# Fitting a helical minibinder to a TIGR03066 family protein

Our target is a TIGR03066 family protein from the Gemmataceae, and the sequence we use may be just one domain of it. The site lies mostly on strands, with a few loop residues. It offers exposed phenylalanines, a valine and several threonines, surrounded by arginines, lysines and glutamines.

The target sequence: MKRFAAVVIALAVVGIARAEEKANPTGTWKWTTEFGGKKRETTLKLKLEGDKLTGSMPGRQNTETKIENGTFKNGEVSFTVTREFQGNKVTSKYTAKITGDTMKGTIETERDGKTQKRDFEAKRATD

Our starting binder, 65 residues in three helices: PSQEELEAEYRQLLQEFQNFVQRNAKRVQAVLNGEEGEDADSQDFFEMLRTMYQQVEDAAEKLQQ

Structure prediction before any mutation:
């Protein structure tokens, strides 16, 4: 009895895990993409409801592109965005680590079986 | 892939990009002038344009190696 109780107490004292409570994907995130010498800001709105990550990239005229397959595990968000234009389809997979007000990761974009990967760093917007 | 295959890929991607630009000349001009639409259609167009351009750039880079 005493040996079992001591082991249980020692395990309870050692088990401290607070990392997941600091990373919060819910919010508005912004980053810049450059093309043709011009910078374009992307806005991403994310919401974590239980284990389900949802969100969208809103536009000005009440339009938005919704994310798909959103997850949040171990401080990392993952989701997919699919875009179509004139019979062309582009799929982008986002994978990023959240640290406070910074989301840093990669975007893997596929079109016609060709894949490209780029880095991105988003900041939490104050609104 | 052979040098011939890399050249064929580059020419195909460049042709596709040029055709896309010609079909969408006004929208491309707006992007290059910083006259962005912020609706979803404008974002879809921008991402498509950027992706096709990058594929041409990547193919060109492979030819130089």

Every structure and binding verdict here comes from computation, with no experimental data behind it. A script chooses the replacements, and each variant is built on the best design so far, the incumbent, and compared with it. The binder's third helix supplies most of the starting interface, running from the target's Thr63 and Arg83, past Phe85 and Phe35, to Arg111 and Gln116.

## The front of the third helix and its loop

We begin with the binder's Gln43 to Lys. The glutamine, early in the third helix, only grazes the target's Arg40, Met57, Pro58 and Arg83. With this replacement applied, predicted binding is sharply reduced. The variant has no reliable placement on the target, so we have no new contacts to read. A positive charge between arginines is a plausible cause.

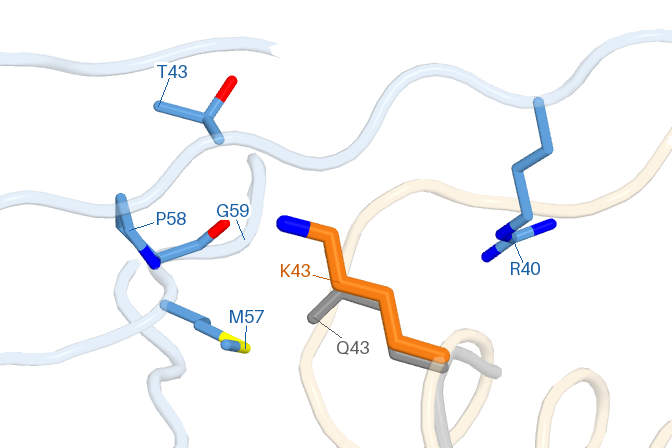
Gln43 to Lys, overlaid on the incumbent's pose near the target's Arg40, Met57 and Pro58, with the old side chain gray, the new one orange and target residues blue. Dashes in these pictures mark polar contacts in a single prediction; some don't hold up in repeat predictions, and the text doesn't count them.

Next we pair Phe45 to Trp with Glu47 to Arg, in the same helix. The binder's Phe45 rests on the target's Phe85, while Glu47 lies against the target's Arg83 and forms a salt bridge with Arg118. Think of this pair as a major downgrade to predicted binding. No dependable pose emerges. Reversing the charge could turn attraction into repulsion, though the larger ring may also contribute.

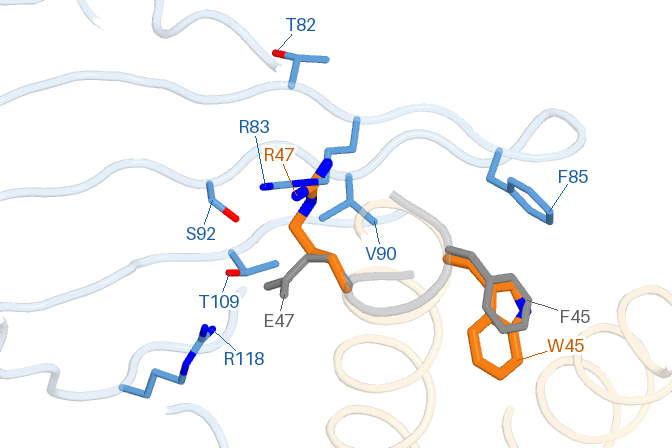
Phe45 to Trp and Glu47 to Arg, overlaid on the incumbent's pose beside the target's Arg83, Phe85 and Arg118.

Now take Asp39 to Ser, in the loop just before that helix, where the aspartate touches the target's Thr63. This replacement is a large loss for predicted binding, and the complex is no longer modelled with confidence. That modest contact hardly explains it. Perhaps the negative charge matters near the target's Arg60, or the aspartate steadies the start of the helix.

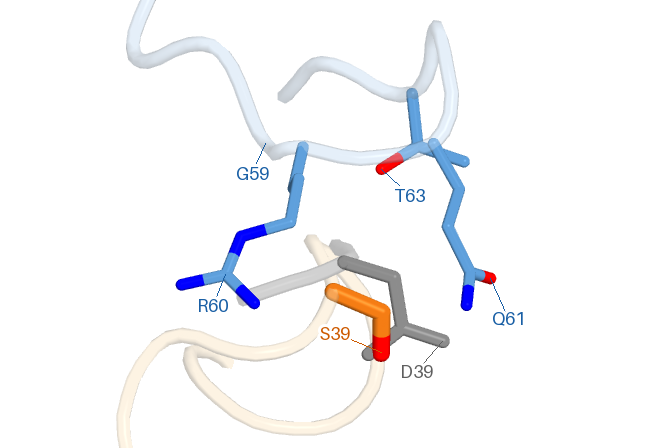
Asp39 to Ser, overlaid on the incumbent's pose near the target's Arg60 and Thr63.

Consider Phe45 to Asn together with Asp58 to Met. The binder's ring sits on the target's Phe85, and its aspartate, far along the helix, hydrogen-bonds to the target's Gln116. Relative to the incumbent, predicted affinity is greatly lowered, with no trustworthy pose. A hydrophobic contact becomes polar and a polar one hydrophobic, and either mismatch could be responsible.

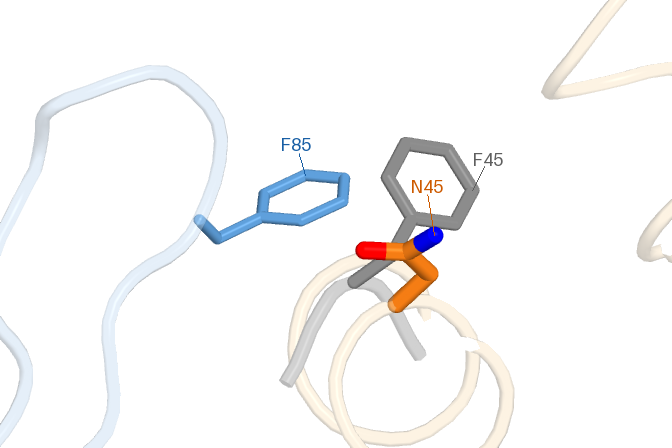
Phe45 to Asn, with the target's Phe85.

Another variant combines Asp44 to Tyr and Met48 to Ser, a helical turn apart. Asp44 forms a salt bridge with the target's Arg83, and Met48 reaches across the target's Phe85, Asn88, Lys89 and Val90. If tested, this variant is predicted to come out far behind the incumbent. Its position on the target is unresolved. It gives up a charge pair and a nonpolar side chain at once, so we cannot divide the blame.

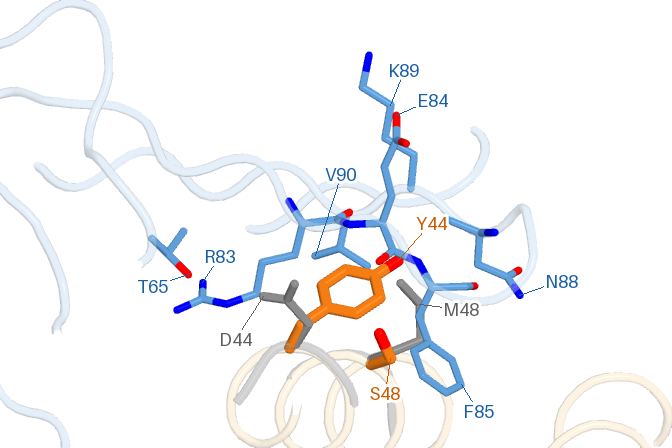
Asp44 to Tyr and Met48 to Ser, overlaid on the incumbent's pose by the target's Arg83, Phe85, Asn88 and Val90.

Then come Glu38 to Lys and Tyr53 to Phe. The binder's Glu38, in the loop, holds the target's Arg60 through a salt bridge and a backbone hydrogen bond, while Tyr53, in the third helix, leans on the target's Phe35. For this mutant, predicted binding is severely diminished, and no convincing arrangement appears. Lysine facing arginine looks more disruptive than a missing hydroxyl, but neither change is tested alone.

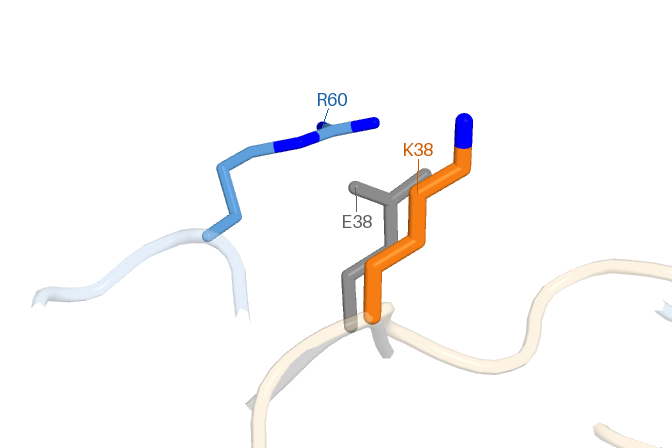
Glu38 to Lys, overlaid on the incumbent's pose next to the target's Arg60.

## The middle of the third helix

We move to Thr51 to Tyr. This small binder side chain nestles against the target's Val90, Thr109 and Arg111. With tyrosine in place, binding is predicted to be much reduced. The ring keeps those partners, reaches the target's Gln116 and hydrogen-bonds to the backbone of Lys114. However, the binder's Gln55 loses its packing and backbone hydrogen bond with the target's Arg111, and the binder's Leu13 leaves Lys114. The extra bulk seems to win its contacts at its neighbors' expense.

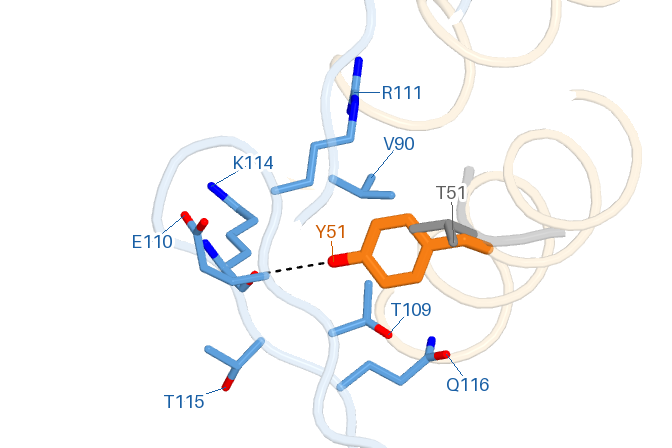
Thr51 to Tyr among the target's Val90, Thr109, Arg111, Lys114 and Gln116.

Now we try Leu49 to Gly, where the binder's leucine lies against the target's Phe35. Think of this as a steep downgrade in modelled binding. The variant finds no well-defined pose. Glycine removes the nonpolar surface that meets the ring and also tends to loosen a helix, so both packing and fold may suffer.

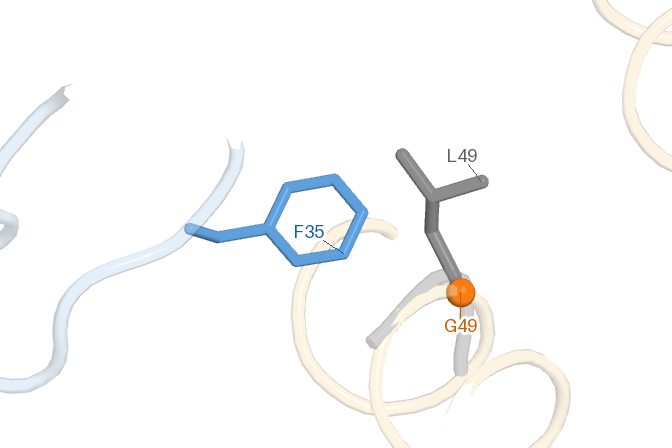
Leu49 to Gly, overlaid on the incumbent's pose beside the target's Phe35.

Glu47 to Arg returns, this time with Leu13 to Met. The glutamate sits by the target's Arg83 and Arg118, and the leucine, in the first helix, touches the target's Lys114. The combination is a heavy loss for predicted binding, again without a credible pose. Both variants carrying Arg47 fare badly, which points toward charge repulsion without isolating it.

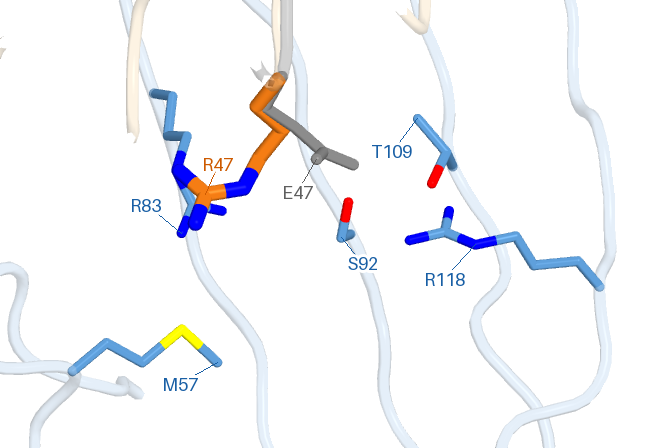
Glu47 to Arg, overlaid on the incumbent's pose near the target's Arg83 and Arg118.

Consider Phe46 to Trp with Thr51 to Ser. The binder's Phe46 covers the target's Thr33, Phe35 and Arg40, and Thr51 meets Val90, Thr109 and Arg111 on the target. Computed affinity falls far below the incumbent's. Tryptophan hydrogen-bonds to the target's Thr33 and spreads over Glu34, Phe35, Lys38, Lys39 and Arg40. Serine trades the threonine's packing for a hydrogen bond to the target's Gln116, and the binder's Gln43 gains one to the target's Thr42. Meanwhile the binder's Arg27 and Val31 lose the target's Phe85 and Phe35, respectively. The new hydrogen bonds apparently cannot make up for the lost packing.

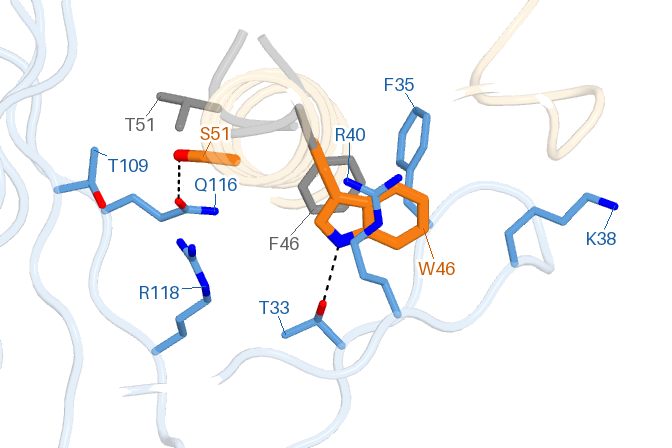
Phe46 to Trp and Thr51 to Ser, with the target's Thr33, Phe35, Arg40, Thr109 and Gln116.

## Around the target's Phe85 and Gln116

Here we have Phe20 to Tyr and Asp58 to Pro. Phe20, in the binder's first helix, contacts the target's Phe85, and Asp58 hydrogen-bonds to the target's Gln116. In a test, we would expect this variant to finish well behind the incumbent. Its docking is too uncertain to interpret. Proline probably distorts the third helix as well as removing a hydrogen bond, though the added hydroxyl cannot be cleared.

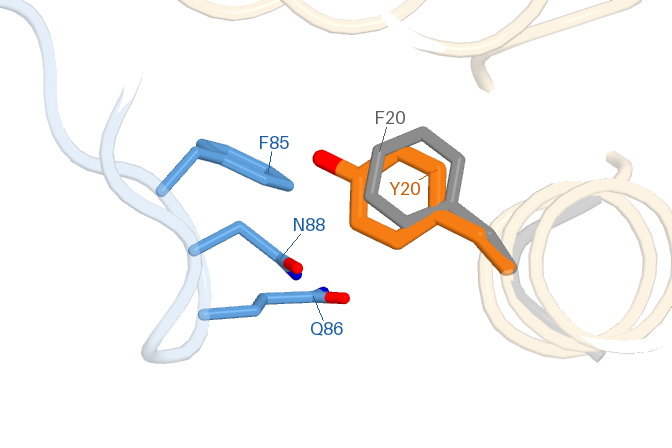
Phe20 to Tyr, overlaid on the incumbent's pose near the target's Phe85, Gln86 and Asn88.

Next are Phe20 to Leu and Ala40 to Gln. The phenylalanine touches the target's Phe85, and the binder's Ala40, at the head of the third helix, makes a backbone hydrogen bond to the target's Thr63. For this mutant, predicted binding is enhanced, and it becomes the incumbent. Leucine still meets Phe85, while glutamine hydrogen-bonds to the target's Thr65 and the backbone of Glu64. The binder's Asn24 and Asp44 also settle against Phe85, and the backbone of its Glu35 bonds to the target's Arg40. Longer polar reach at one position or reduced bulk at the other could explain the gain. We carry both forward.

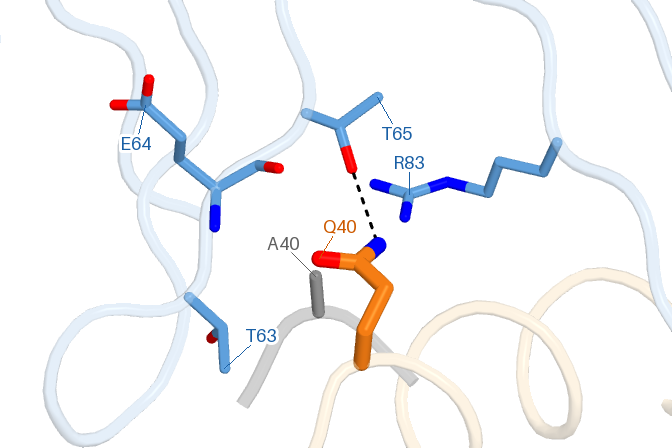
Ala40 to Gln, with the target's Thr63, Glu64 and Thr65.

On that new background we make Phe45 to Val and Asp58 to Thr. Their partners on the target are still Phe85, for packing, and Gln116, for a hydrogen bond. With both applied, binding is presumably much reduced, and the model offers no firm pose. Valine may be too short to reach the ring, and both newcomers branch close to the backbone, which helices tend to disfavor.

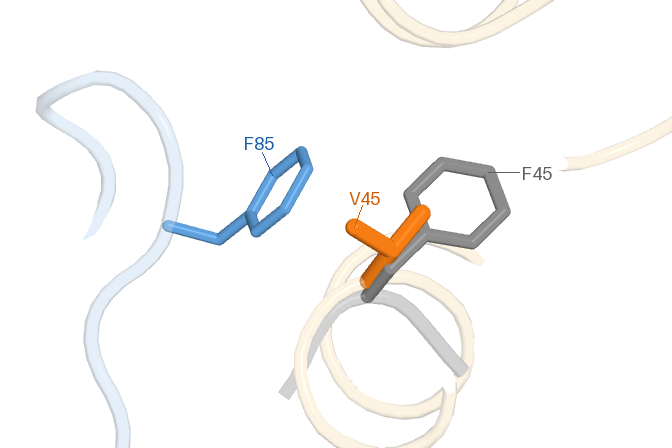
Phe45 to Val, overlaid on the incumbent's pose beside the target's Phe85.

Phe45 to Trp now comes with Arg50 to Ser. Phe45 rests on the target's Phe85, while the binder's Arg50 lies on the target's Phe35, close to the like-charged Arg118. Think of the pair as a large predicted downgrade. Tryptophan touches the target's Phe85 and Gln86, and serine hydrogen-bonds to Arg118, but the whole binder shifts. Its Phe17 and Leu32 arrive at the target's Phe35, while its Glu9 and Leu13 leave the target's Lys114. Relieving a repulsion seems insufficient when the surrounding fit changes.

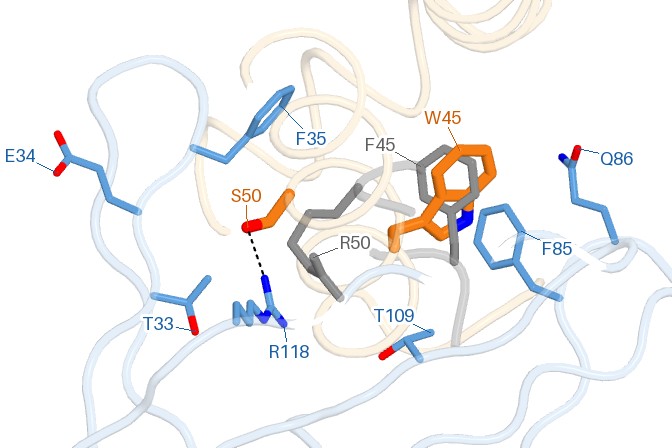
Phe45 to Trp and Arg50 to Ser, with the target's Phe35, Phe85, Gln86 and Arg118.

Further along the helix is Gln54 to Met. The binder's glutamine lies against the target's Gln116 and hydrogen-bonds to it through the backbone. This replacement is a loss for predicted binding, though a more moderate one. The backbone bond survives, but the packing goes, as do the hydrogen bonds from the binder's Asp58 to Gln116 and from its Glu35 to the target's Arg40. Salt bridges gained by the binder's Glu36 and Glu38 do not compensate. Glutamine probably suits this polar neighborhood better.

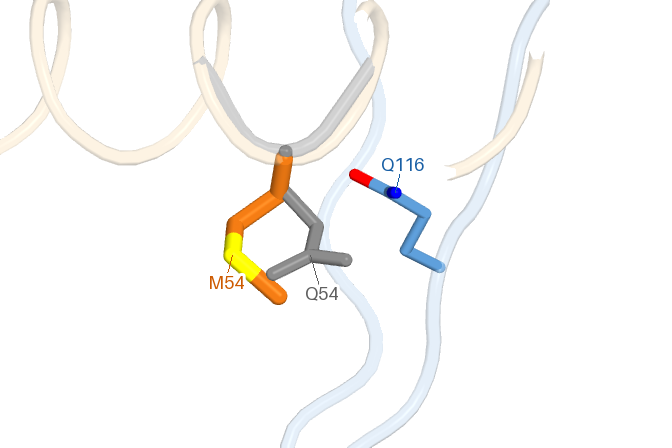
Gln54 to Met beside the target's Gln116.

## The contacts with the target's Arg83, Asn88, Arg60 and Phe35

Consider Asp44 to Asn. The binder's aspartate touches the target's Arg83 and Phe85 and forms a salt bridge with the arginine. Against the incumbent, predicted affinity is drastically lowered, and no reliable pose remains. Asparagine has nearly the same shape, so we can reasonably infer that the negative charge matters. That also fits the earlier variant with tyrosine here.

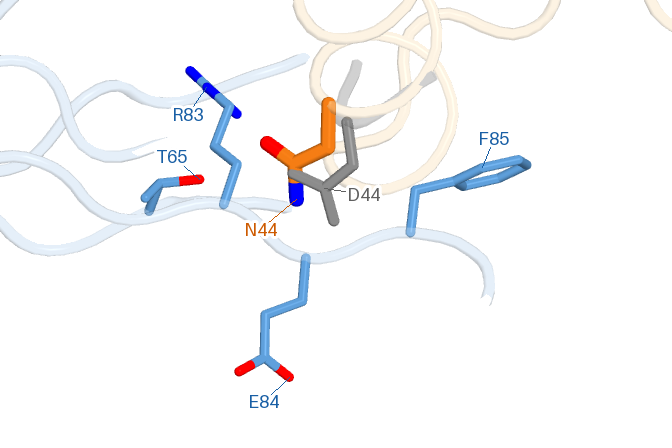
Asp44 to Asn, overlaid on the incumbent's pose near the target's Arg83 and Phe85.

One turn on, we make Met48 to Val. In the incumbent, this methionine stretches over the target's Asn88, Lys89 and Val90. If tested, the variant is expected to come out ahead, so valine stays in our new incumbent. It sits against the target's Phe85 and Asn88, and the binder's Glu38 gains a backbone hydrogen bond to the target's Gln61. A compact nonpolar group may seat better beside the ring. The earlier serine was also small, but it was polar and came with another replacement.

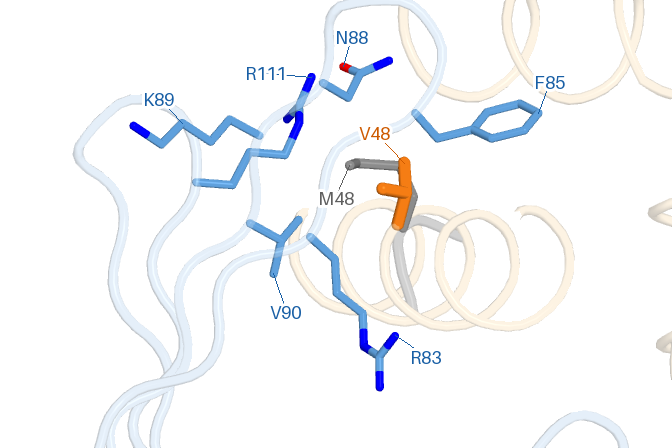
Met48 to Val among the target's Phe85, Asn88, Lys89 and Val90.

Back in the loop, we try Glu36 to Ala. This binder glutamate lies against the target's Arg60 and forms a salt bridge with it. In the mutant, predicted binding is essentially preserved, and we keep the incumbent. Alanine just brushes the target's Arg40. The binder's Gly37, Glu38 and Gln43 gain hydrogen bonds to the target's Arg40, Arg60 and Arg83, respectively, while its Asn24 and Asp41 leave the target's Phe85 and Glu38 releases Gln61. The loop seems able to rearrange around a missing salt bridge.

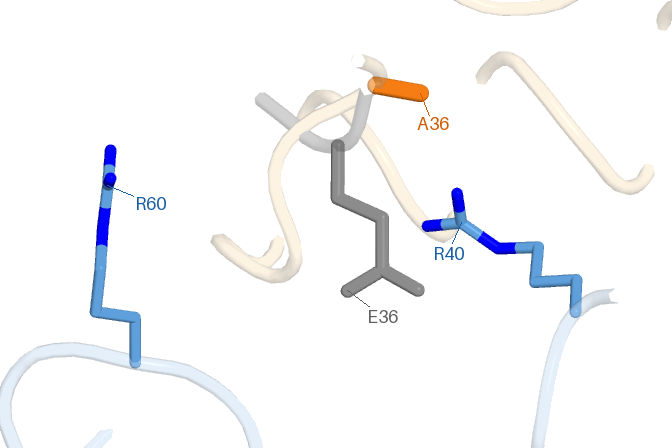
Glu36 to Ala, with the target's Arg40 and Arg60.

We turn to Leu49 to Ile, where the binder's leucine still meets the target's Phe35. With isoleucine there, binding is predicted to be reduced. The new side chain scarcely reaches the ring, and the binder's loop loses Glu36's salt bridge to the target's Arg60 and Glu38's bond to Gln61. Isoleucine is equally hydrophobic but branches earlier, so, as with glycine, reach is probably lacking.

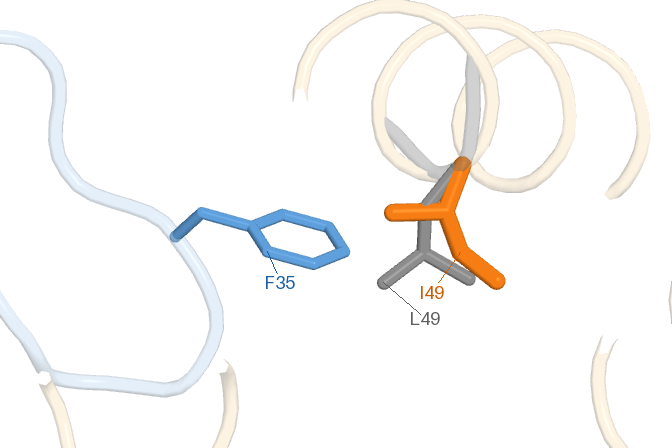
Leu49 to Ile beside the target's Phe35.

## The whole interface

The best design carries Phe20 to Leu, Ala40 to Gln and Met48 to Val. It is predicted to bind far better than the start, with a confidently modelled interface. In that model, the binder's Gln40 rests on the target's Thr63 and Leu20 no longer makes direct contact, so the details shift as replacements accumulate.

Its sequence: PSQEELEAEYRQLLQEFQNLVQRNAKRVQAVLNGEEGEDQDSQDFFEVLRTMYQQVEDAAEKLQQ

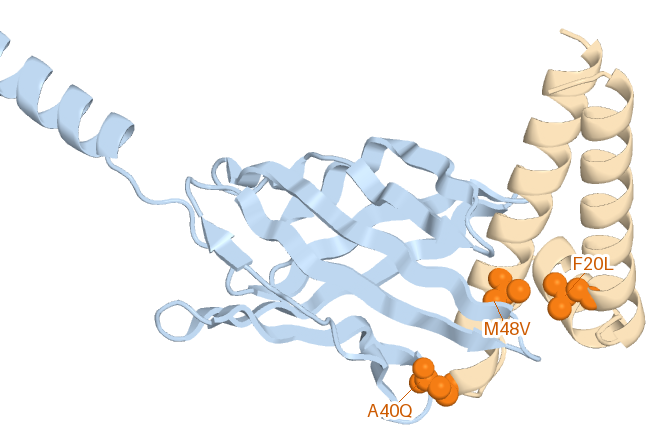
The final complex, with the target pale blue, the binder pale orange and the side chains that differ from the start as orange spheres.

So what does this target want? The predictions favor well-fitted nonpolar side chains against its two phenylalanines: the binder's Phe45 and Val48 on Phe85, and its Phe46 and Leu49 on Phe35. The evidence is direct for positions 48 and 49, whereas 45 and 46 are only changed in pairs. Binder position 51 appears to need a compact residue such as threonine that still packs against the target's Val90, Thr109 and Arg111.

Around that core, the predictions favor acidic and polar binder residues. Asp44 opposite the target's Arg83 is the clearest case, followed by Asp39 in the loop, Gln54 at the target's Gln116 and, less certainly, Glu47 and Asp58. Glu36 is dispensable. The models argue against adding positive charge near the target's arginines, putting glycine or proline in the third helix, or introducing larger rings that disturb neighboring contacts.